Side-chain changes in a minibinder against chorismate mutase

A tyrosine stood in the middle of the binding site on this alphaproteobacterial chorismate mutase, offering a ring for packing and a hydroxyl for hydrogen bonding. Around it lay a mostly helical surface of nonpolar and charged residues, faced by a 68-residue minibinder. All structures and changes in binding described here were computed by a model assessing predicted interfaces, and none was measured.

Target sequence: MADVRQGVDALDRALVLMLAERQRYMDAAARIKQNRDAVRDNARVEDVVAKVKAAAREVGLSEEIAEPVWRTLIEQCIAYEFTVWDRLRSGS

Starting binder sequence: SAEEELAESVRRTYRLLKRFGFSDSKARTILENFVDAFLDDIKGNLSDEELAEIKRSAMRLIDELFSQ

Predicted structure:
């Protein structure tokens, strides 16, 4: 049991590091996008979800796990990107 | 610049992938997919010519990172 818990904890720490890097991409995107409306692109959201589901199938991750997780992650990342976009431009 | 932003993101992602011990083949594929995804996300903000030049620059950087 202890070995299993330690393995899961290590995987969660790795996931957090990868999500932090994903967050940095939102920072970069907010600096680049000149129009606030460019932050949300619903067609792209569906494209990302489709790609994640395909990747999940390839590696044996349940799509029933992957889809709601990524939809939530994408929504939170879009919300974060809006806050960065607004903050970068509030001082002007 | 978008070029500078992507270059820094590529370097950060490369270091992360090396830390996790991905094979060079898998790490390169991940980085190339990231470049394509990032450029697709921002494509409406730049001309096609600008995007193509940024992509070439990013691919050269990836080649340099894996030639070390």
């Amino acid at each position: 049991m202890a070995d299993v818990r330690q393995g899961v904890d290590a995987l969660d720490r790795a996931l957090v590091l990868m999500l932090a890097e994903r967050q940095r991409y939102m920072d970069a995107a907010a600096r680049i996008k000149q129009n606030r409306d460019a932050v949300r692109d619903n067609a792209r959201v569906e494209d990302v979800v489709a790609k994640v589901k395909a990747a999940a199938r390839e590696v044996g991750l349940s799509e029933e796990i992957a889809e709601p997780v990524w939809r939530t992650l994408i929504e939170q990342c879009i919300a974060y990107e809006f806050t960065v976009w607004d903050r970068l431009r509030s001082g002007s | 610049s978008a070029e500078e932003e992507l270059a820094e993101s590529v370097r950060r992602t490369y270091r992360l992938l090396k830390r996790f011990g991905f094979s060079d083949s898998k790490a390169r594929t991940i980085l190339e997919n990231f470049v394509d995804a990032f450029l697709d996300d921002i494509k409406g903000n730049l001309s096609d010519e600008e995007l193509a030049e940024i992509k070439r620059s990013a691919m050269r950087l990836i080649d340099e990172l894996f030639s070390q």

That tyrosine, target Y25, touched S9 and T13 on the binder's first helix and F34 on its second. The first helix ran along the target from I32 to A14. The second placed F38 and I42 against target I32 and presented D40 and D41 to a basic patch formed by target K33 and R44. Each variant carried one mutation and was compared with the incumbent, the best design up to that point.

In silico, the E5D variant's affinity was on par with that of the starting design, which remained the incumbent. On the binder's first helix, E5 had rested against target A28, R31 and I32 and formed a salt bridge with R31. Aspartate, one methylene shorter, gave up I32 but kept the bridge, which may explain the tolerance. Elsewhere, binder L46 picked up target I32, and binder T13 lost its hydrogen bond to target E21.

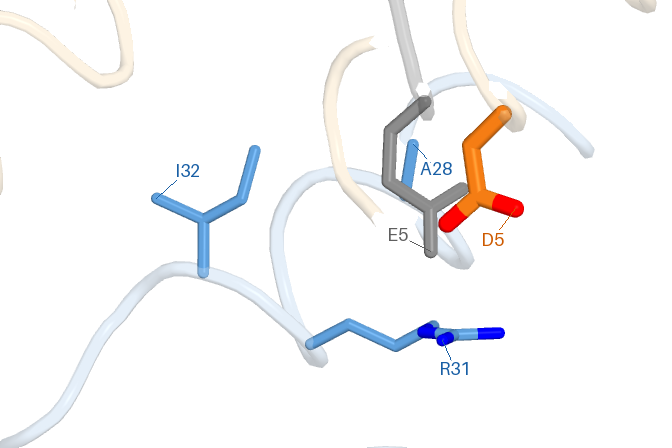
E5D beside target A28, R31 and I32, with the old side chain in gray, the new one in orange and target residues in blue. Here and below, any dashes link polar atoms that lie close in one sampled model; the description keeps to bonds found in a majority of the models.

The I42K variant probably bound far less strongly, according to the prediction, and was discarded. Isoleucine on the second helix had made a nonpolar contact with target I32. With lysine there, the complex could not be modelled reliably, so no new contacts could be read. A plausible cause was the cost of drawing a charged group out of water and against a hydrophobic surface.

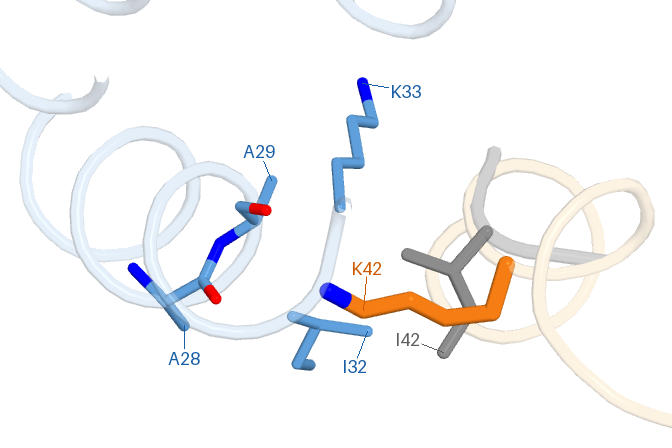
I42K laid onto the earlier design's pose, near target A28, A29, I32 and K33.

Swapping in D41E was predicted to leave an equally good binder, and the incumbent stood. D41, on the second helix, had formed salt bridges with target K33 and R44 despite lying near the acidic target E81. Glutamate preserved both bridges and shifted its packing from R44 to K33, suggesting that either length of acid would serve. Binder D40 also gained a bridge to target K51, while binder T13 lost its hydrogen bond to target Y25.

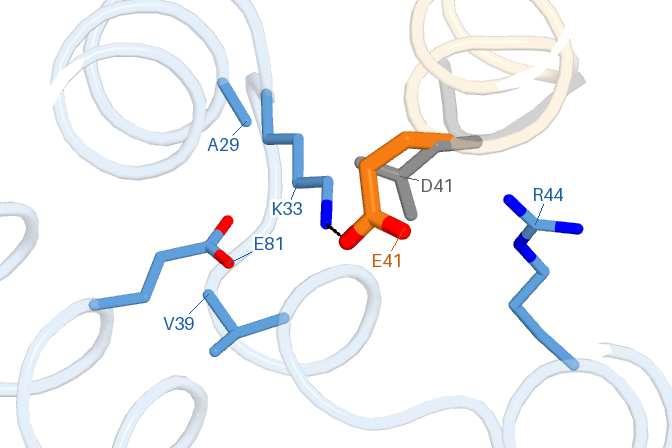
D41E with target K33, R44 and E81.

No effect on affinity was expected from A37D, so alanine stayed. This second-helix residue had hydrogen-bonded to target R44 through its backbone, whereas aspartate formed a salt bridge with target K51. Binder D41 also stopped packing against target R44, and binder T13 lost its bond to target E21. The new ion pair may simply have offset those losses.

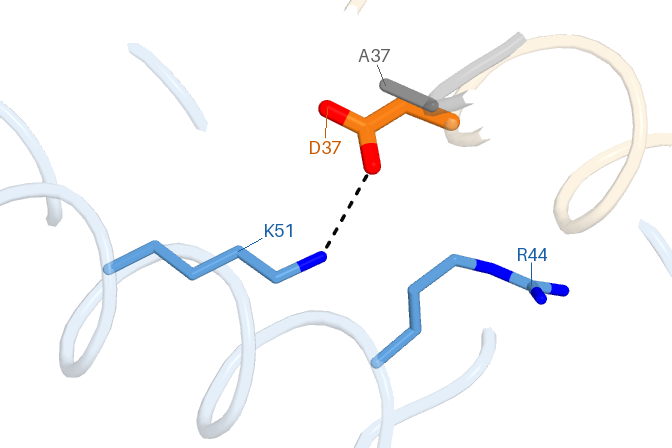
A37D with target R44 and K51.

Relative to the incumbent, T13R made a poorer binder in the prediction and was dropped. Threonine on the first helix had hydrogen-bonded to target E21 and Y25. Arginine might have seemed a natural partner for that glutamate, but the variant yielded no trustworthy binding geometry. Perhaps the long side chain did not fit where a compact hydroxyl-bearing one had.

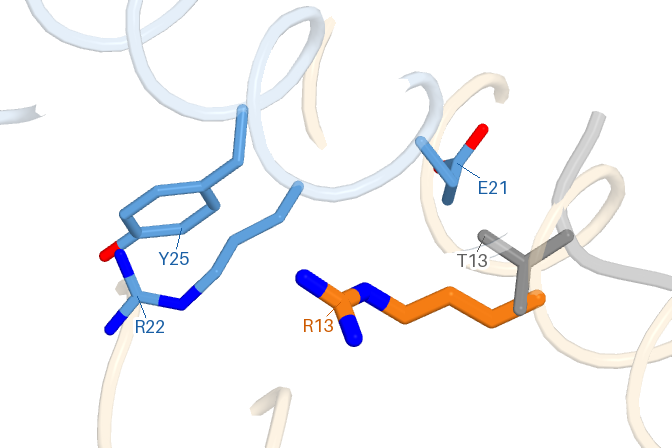
T13R with target E21, R22 and Y25.

For N45S, the computed consequence for complex formation was a gain, and this variant became the incumbent. Asparagine on the second helix had leaned on target K33 and hydrogen-bonded to the backbone of target Q34. The smaller serine only grazed target I32, K33 and Q34. Since interactions were lost, the contacts did not explain the improvement.

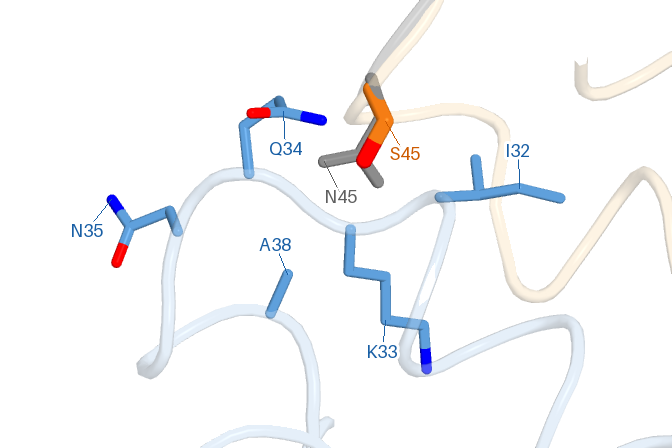
N45S with target I32, K33 and Q34.

The modelled affinity of the S9L variant improved greatly over the incumbent's. Serine on the first helix had touched only target Y25, while leucine reached target R24, Y25 and A28. An arginine's aliphatic stem, a tyrosine ring and an alanine methyl make a good seat for a hydrophobic side chain, and covering them probably drove the gain. It came although binder T13 lost its bond to target E21 and binder R12 now lay near the like charge of target R24. S9L was carried forward with N45S.

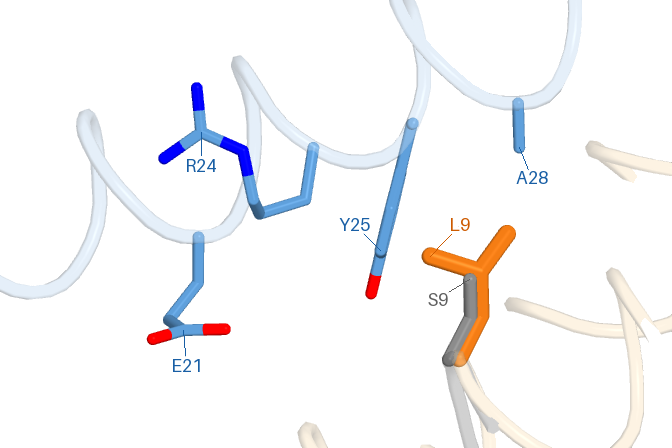
S9L with target R24, Y25 and A28.

The E5Y variant was predicted to bind less strongly than the S9L/N45S incumbent and was not kept. Tyrosine still lay against target R31 and I32, but the contact with target A28 and the salt bridge to R31 were gone. A neutral ring apparently could not replace the charge pairing that both glutamate and aspartate had supplied.

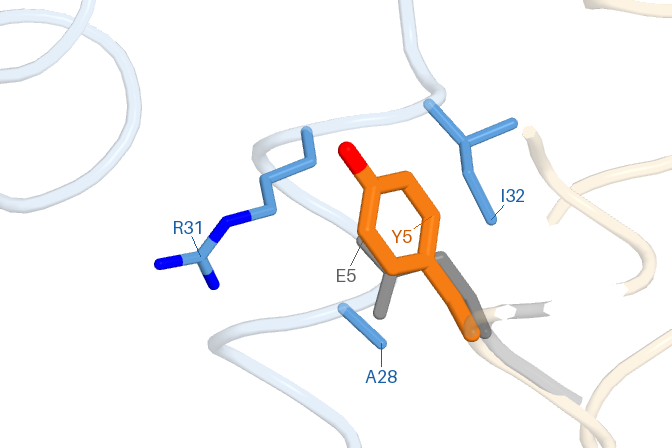
E5Y with target A28, R31 and I32.

Introducing D41Q left a far weaker binder in the model, so aspartate was retained. Glutamine still touched target R44 but could form neither salt bridge, to target K33 or to R44. The earlier D41E variant offered a useful comparison, because glutamate is nearly the same size as glutamine and had been tolerated. Together they pointed to negative charge as the requirement here, even with target E81 nearby.

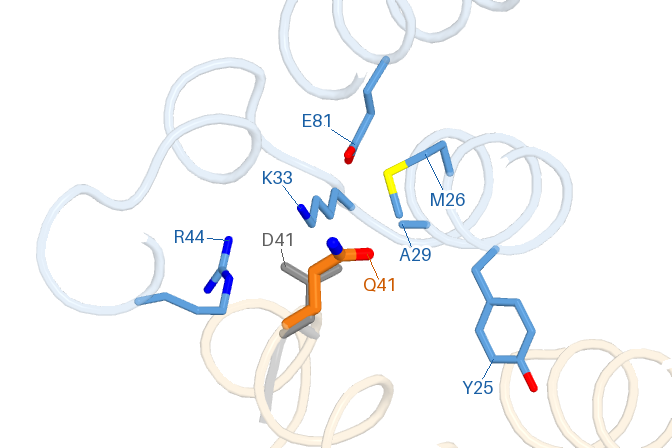
D41Q with target K33, R44 and E81.

The expected effect of R12K on affinity was negligible, and the incumbent held. Arginine on the first helix had formed a salt bridge with target E21 and lain against target R24, close to its positive charge. Lysine only brushed E21. Binder T13 gained hydrogen bonding to that glutamate, while binder L9 lost touch with target A28. The added bonding and reduced repulsion may have balanced the losses.

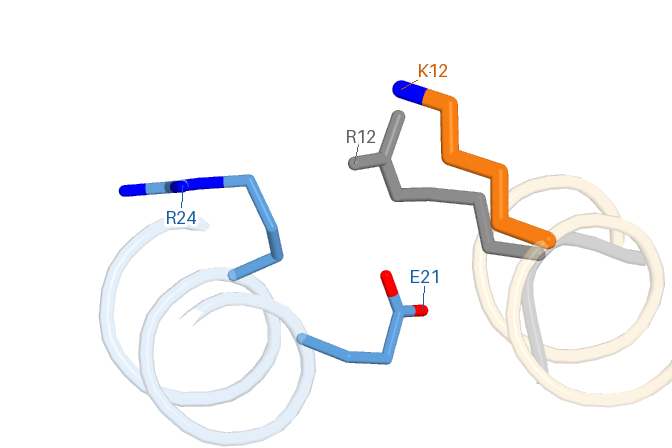
R12K with target E21 and R24.

Compared with the incumbent, F20Y gave an equivalent binder by computation and was not adopted. Phenylalanine on the first helix had covered a nonpolar patch made of target A14, L17 and M18. Tyrosine kept A14 and M18, lost L17 and showed no hydrogen bond to the target. The patch seemed to accept either ring, with no reward for the hydroxyl.

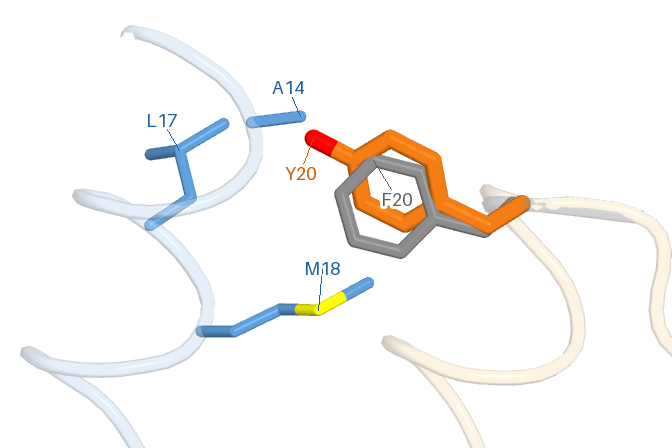
F20Y with target A14, L17 and M18.

F34W made no appreciable difference to predicted complex formation, leaving the incumbent in place. Phenylalanine on the second helix had contacted target Y25, and the larger tryptophan extended to target E21 and R22 as well. Touching more of the target evidently was not enough, perhaps because accommodating the bulky ring cost as much as it returned.

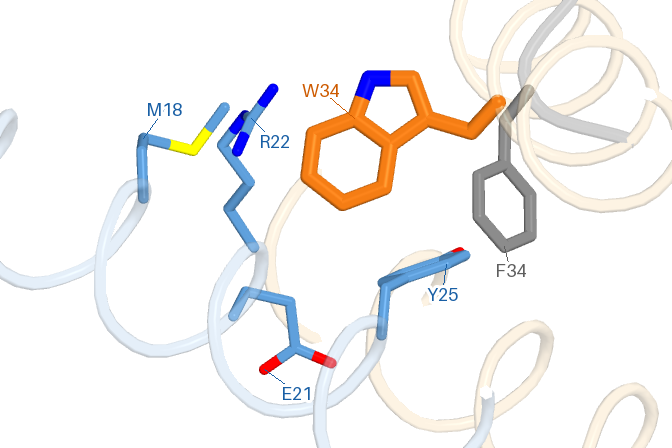
F34W with target E21, R22 and Y25.

In silico, the E5V variant's affinity declined relative to the incumbent's, and glutamate stayed. Valine packed against target A28 and I32 but lost target R31 entirely. Binder S45 gained contact with target I32 and a hydrogen bond to the backbone of target Q34, without making up the difference. As with tyrosine, the missing salt bridge was the likeliest cause.

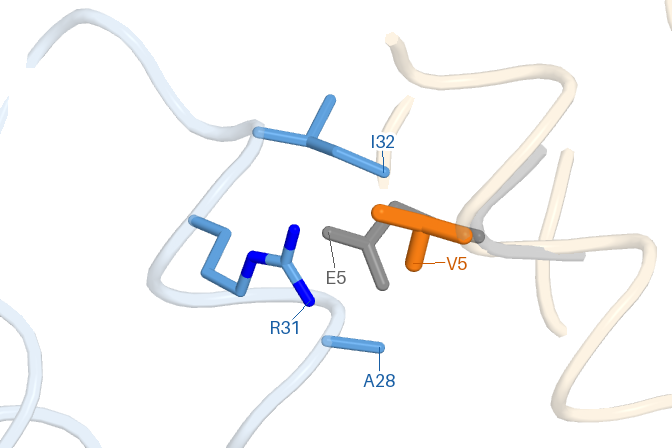
E5V with target A28, R31 and I32.

The F34A variant probably bound far more strongly, by the model's estimate, making S9L/F34A/N45S the incumbent. Alanine still touched target Y25, as phenylalanine had, and binder S45 gained contact with target I32. Those modest changes hardly accounted for so large a gain. One possibility was that a methyl group let the second helix settle against the target more comfortably than either phenylalanine or tryptophan allowed.

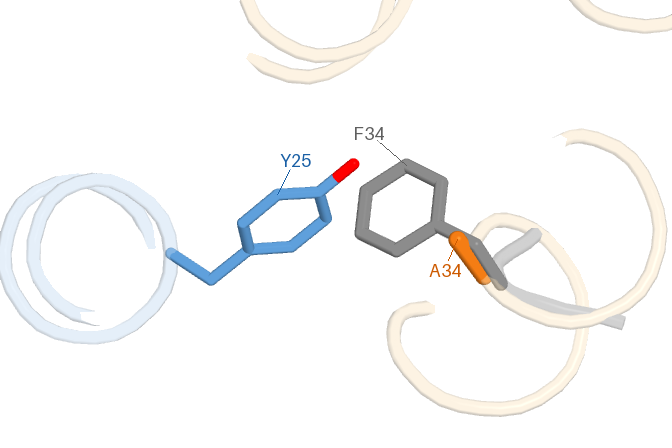
F34A with target Y25.

Swapping in S45D was expected to leave binding about as strong, so serine was kept. Serine had by then been resting on target I32. Aspartate held that contact, added target K33 and hydrogen-bonded to the backbone of target Q34, much as the original asparagine had. That bond had thus brought no evident advantage with either residue, possibly because it merely replaced bonds to water.

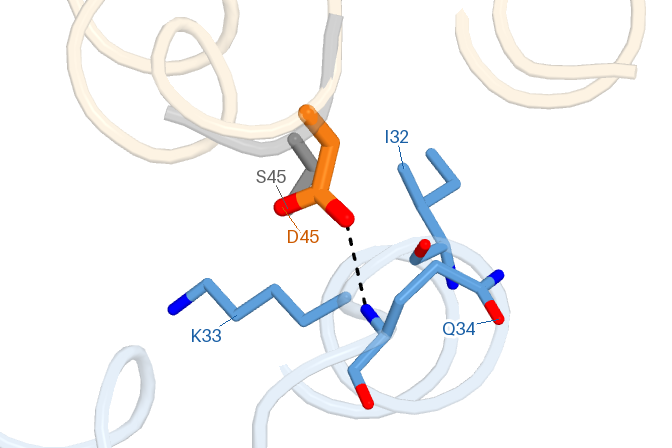
S45D with target I32, K33 and Q34.

For F20M, no effect on affinity was predicted, and phenylalanine remained. Like tyrosine, methionine kept target A14 and M18 but lost target L17, which binder L16 now reached. Binder T13 gained hydrogen bonding to target E21, while binder R12, F22 and S45 lost packing against target E21, M18 and I32, respectively. A flexible nonpolar chain appeared to serve about as well as a ring.

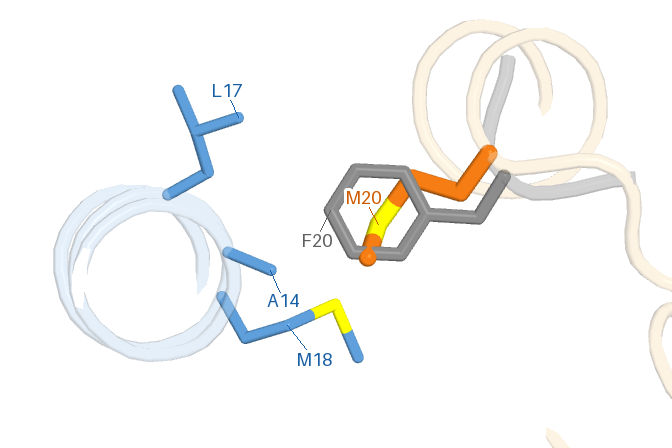
F20M with target A14, L17 and M18.

Relative to the incumbent, L16M produced an equivalent binder in the model and was not carried forward. Leucine on the first helix had lain against target M18 and E21, and methionine met the same residues. Their similar size and nonpolar character probably made them interchangeable here.

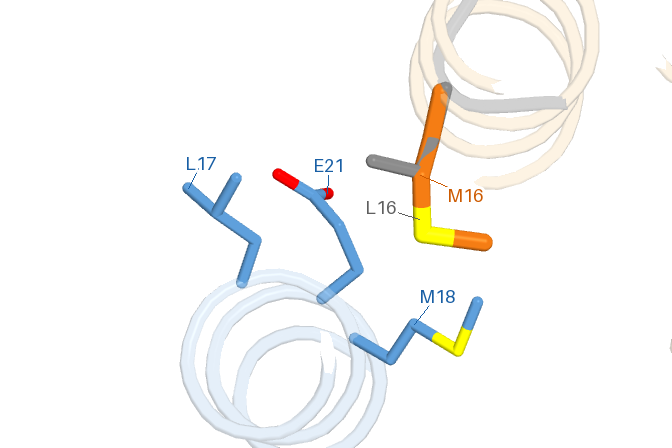
L16M with target L17, M18 and E21.

The best design overall was S9L/F34A/N45S. It was predicted to bind far better than the starting design, and its interface was modelled with confidence.

Final binder sequence: SAEEELAELVRRTYRLLKRFGFSDSKARTILENAVDAFLDDIKGSLSDEELAEIKRSAMRLIDELFSQ

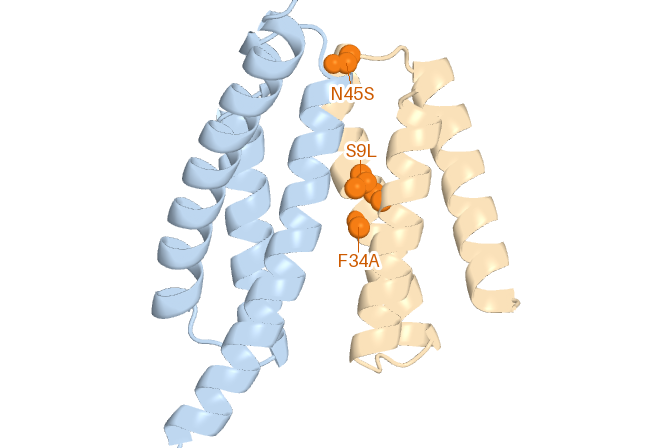
The whole final complex, with the target in pale blue, the binder in pale orange and the side chains of S9L/F34A/N45S as orange spheres.

Taken together, the predictions favored a binder that covered the target's nonpolar stretch of Y25, A28, A29 and I32 with side chains of suitable size. That meant leucine over serine at binder position 9, but alanine over an aromatic ring at 34. Binder F38, never varied, and I42 completed this core, and lysine at 42 was strongly disfavored. Near target Y25 and E21, threonine was preferred to arginine at binder position 13.

Beside the core, the predictions favored acids at binder position 5, facing target R31, and at 41, facing target K33 and R44. Either aspartate or glutamate served at each. Binder position 45 did better with serine than asparagine, and aspartate matched serine. Positions 16 and 20, near target M18, accepted the sizeable, mostly nonpolar residues tried, and position 12 took arginine or lysine. The changes to avoid were neutralizing the acids at 5 and 41, putting a positive charge at 42 or 13, and keeping bulk at 34 merely because it touched more of the target.